Client: My target is a ketosteroid isomerase-like protein from Pseudomonas, and my starting design is an antibody Fv.

Target sequence: MKARQPLIALLLGSLLSLSAVADDATQENVALIQKAFDDWRAGQGGIFNLLAEDAIWVVAGNSPVSCTYRTRKAFMKDAVKPITDKLATPIVPTVRQIVAQGSHVVAHWDGEATAKDGSRYENSYSWHMQVENGRITRVTAFLDTWRLVELMN

Starting design: VH: QVQLVQSGAEVKKPGSSVKVSCKASGYTLNYYLTSWVRQAPGQGLEYLGYIANYYNDLNYNDKFKGRVTITADKSTSTAYMELSSLRSEDTAVYYCARLYQSPDGTPKLVWGQGTMVTVSS VL: DVVMTQSPLSLPVTLGQPASISCRSSQSLLGRYGKNYLYWFQQRPGQSPRRLIYKASTRDSGVPDRFSGSGSGTDFTLKISRVEAEDVGVYYCMQSLEDPYTFGQGTKLEIK

A model of the two together, with the target as the first chain:
Amino acid sequence: MKARQPLIALLLGSLLSLSAVADDATQENVALIQKAFDDWRAGQGGIFNLLAEDAIWVVAGNSPVSCTYRTRKAFMKDAVKPITDKLATPIVPTVRQIVAQGSHVVAHWDGEATAKDGSRYENSYSWHMQVENGRITRVTAFLDTWRLVELMN
Amino acid sequence: QVQLVQSGAEVKKPGSSVKVSCKASGYTLNYYLTSWVRQAPGQGLEYLGYIANYYNDLNYNDKFKGRVTITADKSTSTAYMELSSLRSEDTAVYYCARLYQSPDGTPKLVWGQGTMVTVSS
Amino acid sequence: DVVMTQSPLSLPVTLGQPASISCRSSQSLLGRYGKNYLYWFQQRPGQSPRRLIYKASTRDSGVPDRFSGSGSGTDFTLKISRVEAEDVGVYYCMQSLEDPYTFGQGTKLEIK
């Protein structure tokens, strides 16, 4: 029956189209995050500008610096600014790896800075980001919280 | 290694201003924090303030409120300290100190040679 | 302002003998998580200051191990285990917990 072959070809075409669209969106999300880290390393931009206004940021763990920040504004005021106030230089990132599945992008990166007290700050991070419509809507951040507590002292 | 060279000695009259420069040589640094400290003859050290060359991160000692201006020119790796409304008690050696991260990640603190500012009638 | 008080102000020491310099702050320099915001600087005759110790006890890069810092809260000590001729100069403590940063009045170390 000749109608069976067109139906099979249509189904295969639809499945491939759907898979190709999902792969394209995932690759666009990876490229967005990679560019943000490249710009950050070059001193060209703030990766936090990608945060949605209602983004949620979780610092994982049970340390004094571990908590959940609701909104970009709260995160910038209550997490980012206190950290940068301790630093003589910005944190300079080096991306180790970016992996993604669907809208979920994971960046594994190292950070280095000099603190105002003259000590070296270094850390290793894993940011688990949800990316929707070119914006980061949620981050769960893993890092060495001991190092962050020492900086914040 | 980074070396800091400060501008030369100055003799100033009361009521005038002085602007001391602090320029890095050796190689260009992307990011650093420059502090200013002074030392009156036979006296100890006194902190004036700092500037980081990112985020416009500035700090001044309130004792000098309104008289001290600290600026930086990132393209020339030069920081400046300007002290206005000079008084005889502002006679001192003015030092810059720069905190930066060397290429191997080690924090370094280096000092300029000092700039003598003499305020006299 | 946080007042930093050094003792002694003049310290004559015999070559090869230990030296000890005290610094007291008018308020605790202990941060929330257990670090002390206290520095030691050395100024040799005719030279710019040089940092020796930061965070009360950590030696800066290139500082000989005969220099050590200790103390917590309001009371701090710089020790030189065996004084050498090159150690002549004025030693300053400084705090960076509160703005403005403030120095002690200095301790002049001399070889007797």
């Amino acid at each position: 029956m000749k109608a069976r072959q067109p139906l099979i070809a249509l189904l295969l075409g639809s499945l491939l189209s759907l898979s190709a669209v999902a792969d394209d969106a995932t690759q666009e999300n990876v490229a967005l995050i990679q560019k943000a880290f490249d710009d950050w390393r070059a001193g060209q931009g703030g990766i936090f500008n990608l945060l949605a206004e209602d983004a949620i940021w979780v610092v994982a763990g049970n340390s004094p610096v571990s908590c959940t920040y609701r909104t970009r504004k709260a995160f910038m005021k209550d997490a980012v600014k206190p950290i940068t106030d301790k630093l003589a230089t910005p944190i300079v990132p080096t991306v180790r790896q970016i992996v993604a599945q669907g809208s979920h992008v994971v960046a594994h990166w190292d950070g280095e800075a000099t603190a105002k007290d003259g000590s070296r700050y270094e850390n290793s991070y894993s940011w688990h980001m949800q990316v929707e419509n070119g914006r980061i809507t949620r981050v769960t951040a893993f890092l060495d919280t001991w190092r962050l507590v020492e900086l914040m002292n | 290694q980074v070396q800091l060279v400060q501008s030369g000695a100055e003799v100033k009259k009361p009521g005038s201003s002085v602007k001391v420069s602090c320029k890095a040589s050796g190689y260009t640094l992307n990011y650093y924090l420059t502090s200013w400290v002074r030392q009156a003859p036979g006296q100890g050290l006194e902190y004036l303030g700092y500037i980081a060359n990112y985020y416009n991160d500035l700090n001044y000692n309130d004792k000098f409120k309104g008289r001290v201006t600290i600026t930086a020119d990132k393209s020339t790796s030069t920081a400046y300290m300007e002290l206005s409304s000079l008084r005889s008690e502002d006679t001192a050696v003015y030092y810059c100190a720069r905190l930066y991260q060397s290429p191997d990640g080690t924090p370094k603190l280096v000092w300029g040679q000092g700039t003598m500012v003499t305020v006299s009638s | 302002d946080v007042v930093m008080t050094q003792s002694p102000l003049s310290l004559p020491v015999t070559l090869g003998q230990p030296a000890s310099i005290s610094c007291r702050s008018s308020q605790s320099l202990l941060g929330r998580y257990g670090k002390n915001y206290l520095y030691w600087f050395q100024q040799r005759p005719g030279q710019s200051p040089r940092r020796l110790i930061y965070k009360a006890s950590t030696r800066d890069s290139g500082v000989p191990d005969r220099f050590s810092g200790s103390g917590s809260g309001t009371d701090f000590t710089l020790k030189i285990s065996r004084v050498e001729a090159e150690d002549v100069g004025v030693y300053y403590c400084m705090q960076s917990l509160e703005d403005p940063y403030t120095f002690g009045q200095g301790t002049k170390l001399e070889i007797k």

How does it sit on the target?

Consultant: All the structures and binding effects we discuss are computed predictions, not measurements. H: and L: mark the binder's heavy and light chains, and target residues have no prefix. Numbering is sequential along each chain, with no antibody scheme applied.

H:Y31 and H:Y54 lie against the target loop around T89 and P90. Nearby, K116 takes a hydrogen bond from H:Y50 and forms a salt bridge with H:D57, flanked by H:L33 and H:L99. In CDR-H3, H:Q101 and H:P107 meet the strands on either side of K116. The light chain covers D117 to S119 and reaches the C-terminal N153.

Client: For the first trial, is H:A52V bad news for binding?

Consultant: Yes, it's bad news: predicted binding is far weaker. In CDR-H2, H:A52 only grazes A88, while the larger valine rests against A88 and K116. Elsewhere, H:Y31 leaves T89 and P90, and H:Y54 loses its hydrogen bond to the L87 backbone, while H:Y32 reaches T89, H:Y55 reaches T84 and the H:G105 backbone bonds to R120. The cost may lie in how this particular design rearranges around the valine. The starting design remains the current lead.

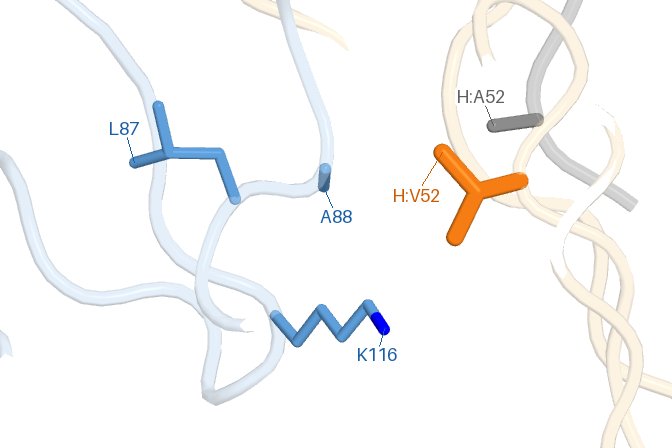
H:A52V beside L87, A88 and K116, with the old side chain gray, the new one orange and target residues blue. Each close-up shows one of several predicted models, with close polar atoms joined by dashes; the text follows the consensus of the predictions, so the two can differ.

Client: What's the verdict on H:Y50D?

Consultant: Unfavourable, with far weaker binding predicted. H:Y50, in CDR-H2, both lies against K116 and hydrogen-bonds to it. The aspartate variant cannot be placed reliably on the target. An acid might seem a natural partner for lysine, but I infer that this site needs the tyrosine's reach and broad ring.

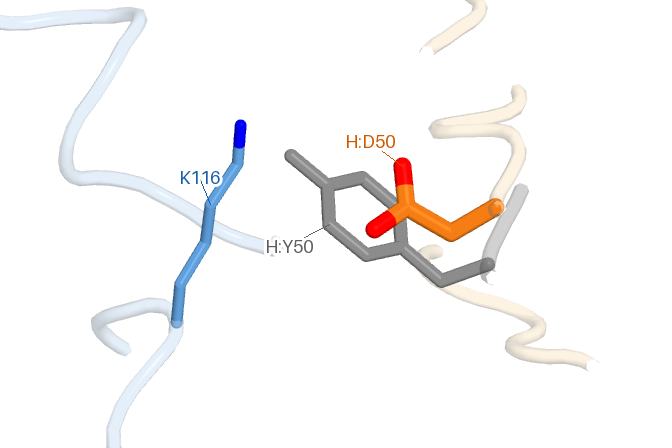
H:Y50D with the target's K116.

Client: Does H:Y100D+H:G105L retain, exceed or fall short of the current lead's binding?

Consultant: It falls far short in the prediction. Both CDR-H3 residues make only glancing contact beforehand, H:Y100 with T114 and H:G105 with E112 and R120, and no dependable pose emerges afterwards. The tyrosine's bulk or the glycine's flexibility may support the loop's shape, but their effects can't be separated.

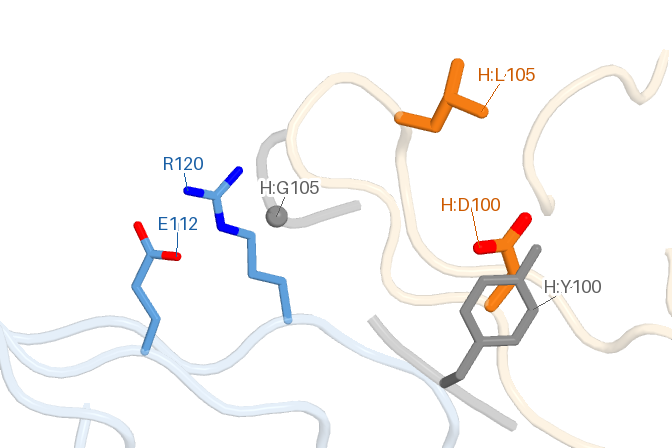
H:Y100D+H:G105L laid onto the earlier design's pose, with E112 and R120.

Client: May I ask whether H:G105Q+H:P107Q is bad news?

Consultant: Yes, computed binding is much weaker. H:P107 nestles against T114, G118, S119 and R120, with H:G105 at the edge of that surface. The variant's position is too uncertain to read contacts from. Trading a compact, rigid proline for flexible, polar glutamine could cost both packing and loop shape, although losing the glycine could also be responsible.

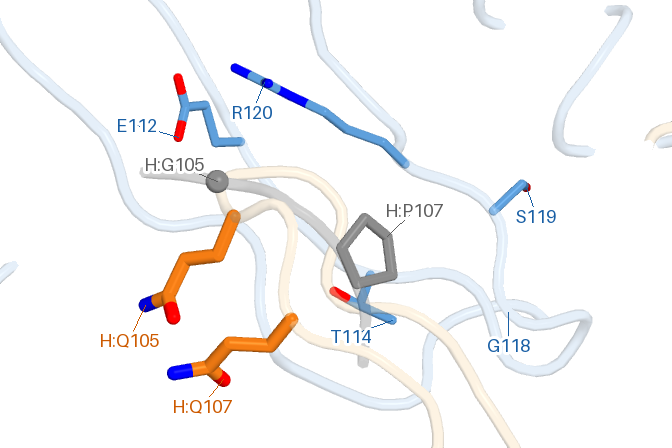
H:G105Q+H:P107Q laid onto the earlier design's pose, with E112, T114, G118, S119 and R120.

Client: What's the verdict on L:Y33A?

Consultant: Neutral. Predicted binding is about the same. This CDR-L1 tyrosine contacts P64, V149 and N153, and its backbone hydrogen-bonds to N153. Alanine instead sits against V149 and E150, with a backbone bond to W146. L:Y37 and L:Y39 gain hydrogen bonds and H:Y55 meets T84, while H:Y54 lets go of L87, A88 and T89. The gains plausibly offset the losses, and the mutation isn't carried forward.

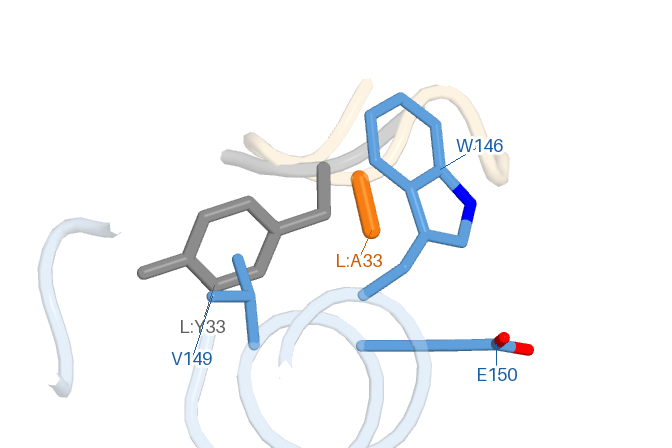
L:Y33A with W146, V149 and E150, the old binder laid onto the new pose.

Client: Does H:N30K+L:R32K retain, exceed or fall short of the current lead's binding?

Consultant: It is predicted to exceed it, and becomes the current lead. H:N30, in CDR-H1, has no lasting target contact, whereas the longer lysine reaches the A42 backbone with a hydrogen bond. L:R32 only brushes N153, while L:K32 bonds to it through its own backbone. Either new bond may help, but the trial doesn't isolate them.

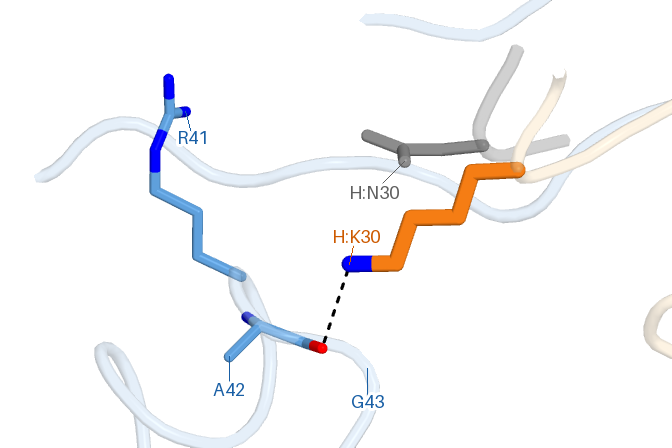
H:N30K with R41, A42 and G43.

Client: Is H:D57A bad news for binding?

Consultant: Yes, expected binding drops sharply. H:D57, in CDR-H2, forms the salt bridge to K116, though it also lies near the like-charged D85. Alanine removes both the attraction and the repulsion, and the variant has no trustworthy pose. That suggests the salt bridge is worth considerably more than any relief near D85.

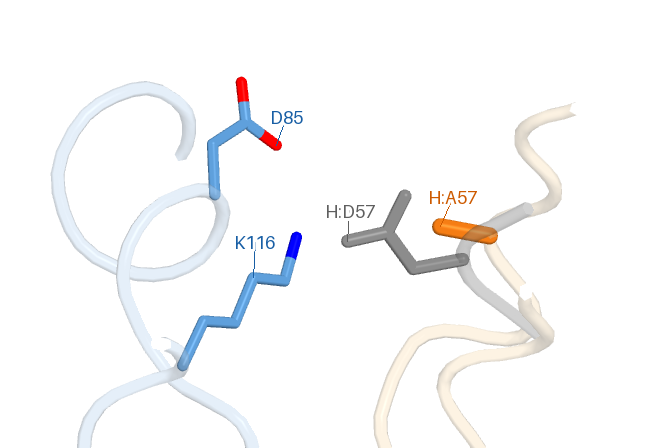
H:D57A laid onto the earlier design's pose, with D85 and K116.

Client: What's the verdict on H:Y32W?

Consultant: Favourable: predicted binding improves, so it joins the current lead. In CDR-H1, the tyrosine skims A88 and T89, and the tryptophan merely skims A88. Target contacts therefore don't explain the gain. The larger ring might steady the binder's own loops, but that is conjecture.

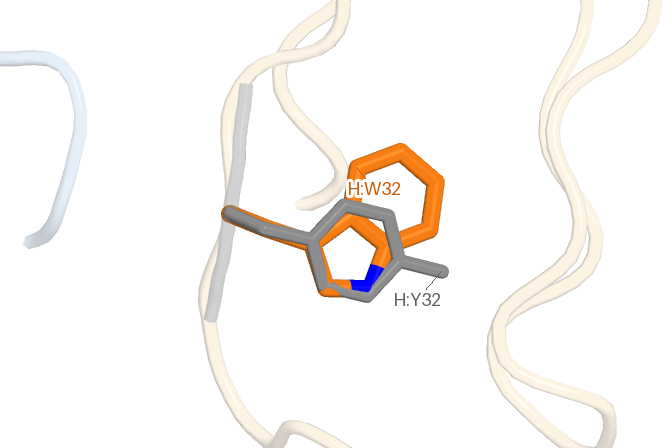
H:Y32W, with no target residue close enough to be drawn.

Client: Made on this current lead, does H:A52V retain, exceed or fall short of its binding?

Consultant: It exceeds it in the prediction, and is kept. Alanine's faint touch on A88 becomes real packing with valine, this time without the K116 contact or the reshuffling of the first trial. The background now includes H:N30K+H:Y32W+L:R32K, which presumably lets the extra methyl groups fit, though I can't say which mutation matters. The same substitution can have opposite effects in different surroundings.

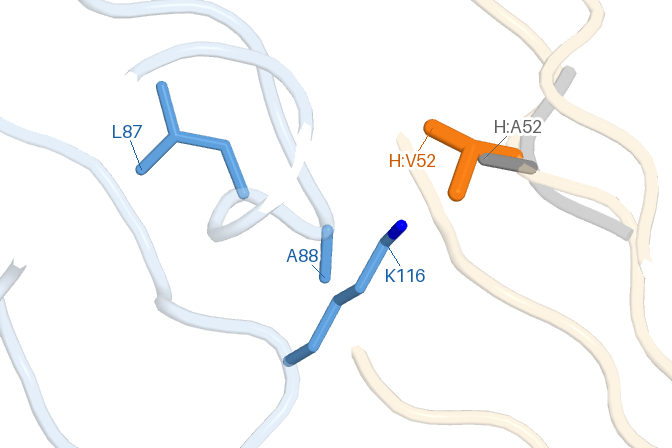
H:A52V with L87, A88 and K116.

Client: Would H:Y54F+L:G34Y be bad news?

Consultant: No, neither good nor bad: modelled binding stays about level. In the current lead, H:Y54 lies against G43 and P90, and phenylalanine keeps only P90. The L:G34 backbone hydrogen-bonds to N153, while tyrosine there hardly meets it. Neither the H:Y54 hydroxyl nor that bond looks essential, unless the mutations offset each other. Neither is kept.

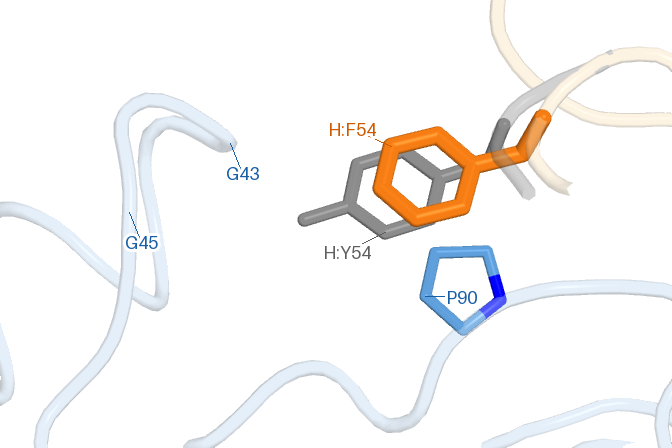
H:Y54F with G43, G45 and P90.

Client: What's the verdict on H:V52M+H:Y55W?

Consultant: Unfavourable, with weaker predicted binding. Methionine contacts A88 just as valine does, and tryptophan keeps the hold of H:Y55 on T84 and P90 while adding T89. Touching more of the target need not mean fitting it better. One or both larger side chains may crowd CDR-H2 against the target loop, and the current lead stands.

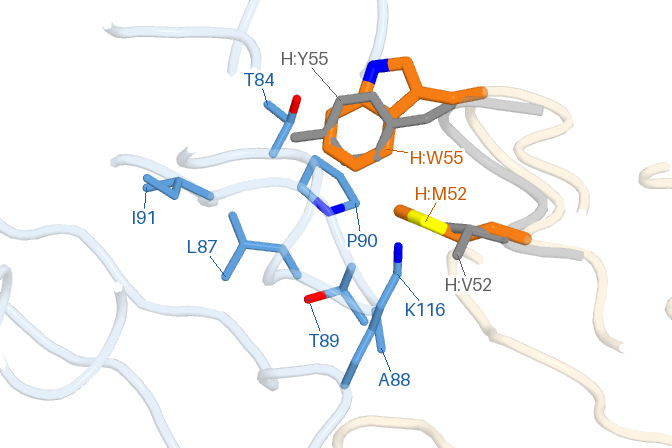
H:V52M+H:Y55W with T84, the stretch from L87 to I91, and K116.

Client: Does L:Y54A retain, exceed or fall short of the current lead's binding?

Consultant: It is predicted to fall short. This framework tyrosine covers G118 and S119, whereas alanine scarcely reaches D117. H:P107 also loses S119, and the salt bridge to D117 passes from L:K35 to L:K55. Glycine leaves the target's backbone exposed, which probably suits a flat ring better than a lone methyl group.

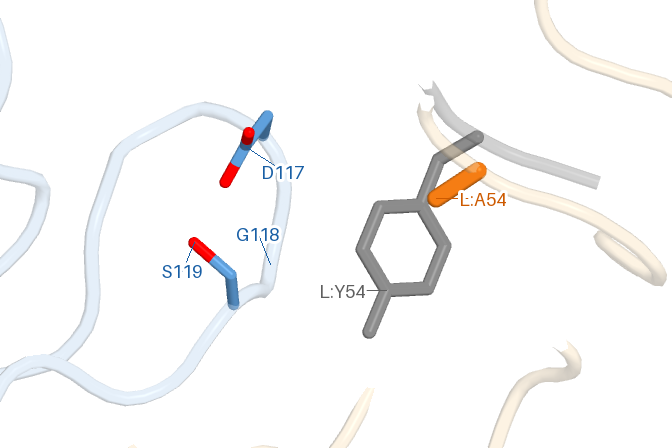
L:Y54A with D117, G118 and S119.

Client: Is H:L33M+H:T34D bad news for binding?

Consultant: No, it's good news: computed binding improves, and both CDR-H1 mutations enter the current lead. Methionine sits against A88 and K116, as leucine does, and neither threonine nor aspartate at H:34 holds a target contact. Flexible methionine may fit more snugly, or aspartate may act within the binder. The contacts don't settle it.

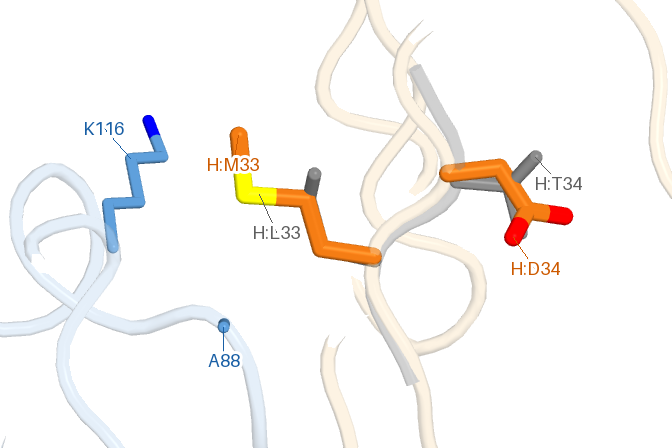
H:L33M+H:T34D with A88 and K116.

Client: What's the verdict on H:Y31D+L:G34R?

Consultant: Unfavourable: binding is expected to weaken. Aspartate still contacts T89 and P90, arginine keeps the backbone bond to N153, and the H:D104 backbone even gains a bond to R120, so no lost contact accounts for it. A small, charged side chain may cover P90 less well than an aromatic ring, but the arginine could contribute too.

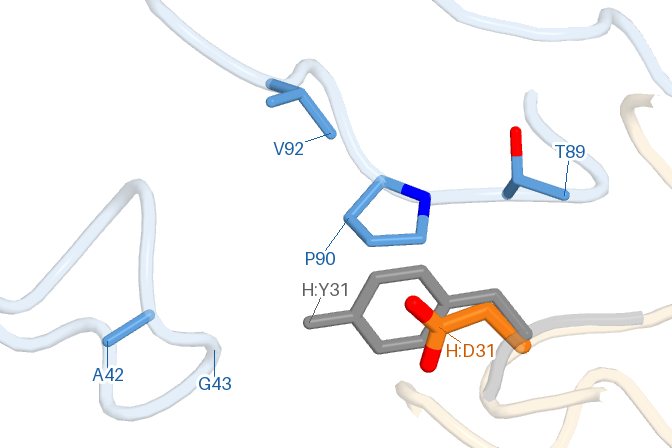
H:Y31D with A42, G43, T89, P90 and V92.

Client: Which design comes out best overall?

Consultant: The one carrying H:N30K+H:Y32W+H:L33M+H:T34D+H:A52V+L:R32K. Its predicted binding is far better than the starting design's, and its interface is modelled with confidence.

Final design: VH: QVQLVQSGAEVKKPGSSVKVSCKASGYTLKYWMDSWVRQAPGQGLEYLGYIVNYYNDLNYNDKFKGRVTITADKSTSTAYMELSSLRSEDTAVYYCARLYQSPDGTPKLVWGQGTMVTVSS VL: DVVMTQSPLSLPVTLGQPASISCRSSQSLLGKYGKNYLYWFQQRPGQSPRRLIYKASTRDSGVPDRFSGSGSGTDFTLKISRVEAEDVGVYYCMQSLEDPYTFGQGTKLEIK

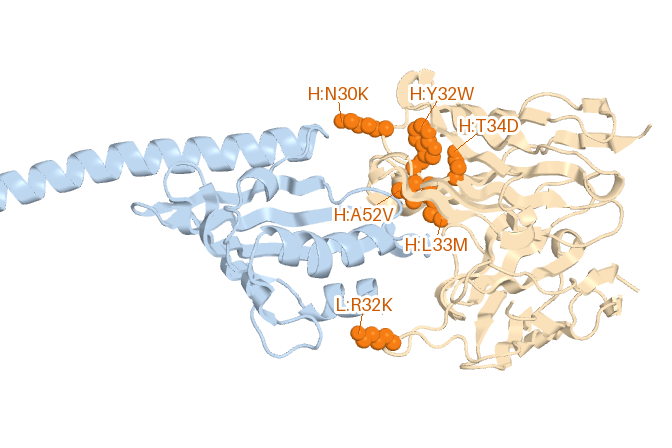
The whole final complex, with the target pale blue, the binder pale orange and side chains that differ from the start as orange spheres.

Client: So what does this target want from a binder?

Consultant: The predictions favour enclosing K116, with tyrosine at H:50, an acid at H:57, and nonpolar side chains at H:33 and H:99. They favour aromatic rings over P90 at H:31, H:54 and H:55, and another over G118 and S119 at L:54. Tryptophan is preferred at H:32 despite little target contact. Lysines at H:30 and L:32 are supported as a pair, as are H:M33 and H:D34. Valine at H:52 suits A88, but only in the background with the lysines and tryptophan. The region around N153 seems more forgiving, since it tolerates alanine at L:33.

They argue against stripping K116 of its polar partners or L:54 of its ring. On the less direct evidence of paired mutations, they also favour keeping H:Y100, H:G105 and H:P107 in CDR-H3, and avoiding further bulk at H:52 and H:55 or added charges at H:31 and L:34.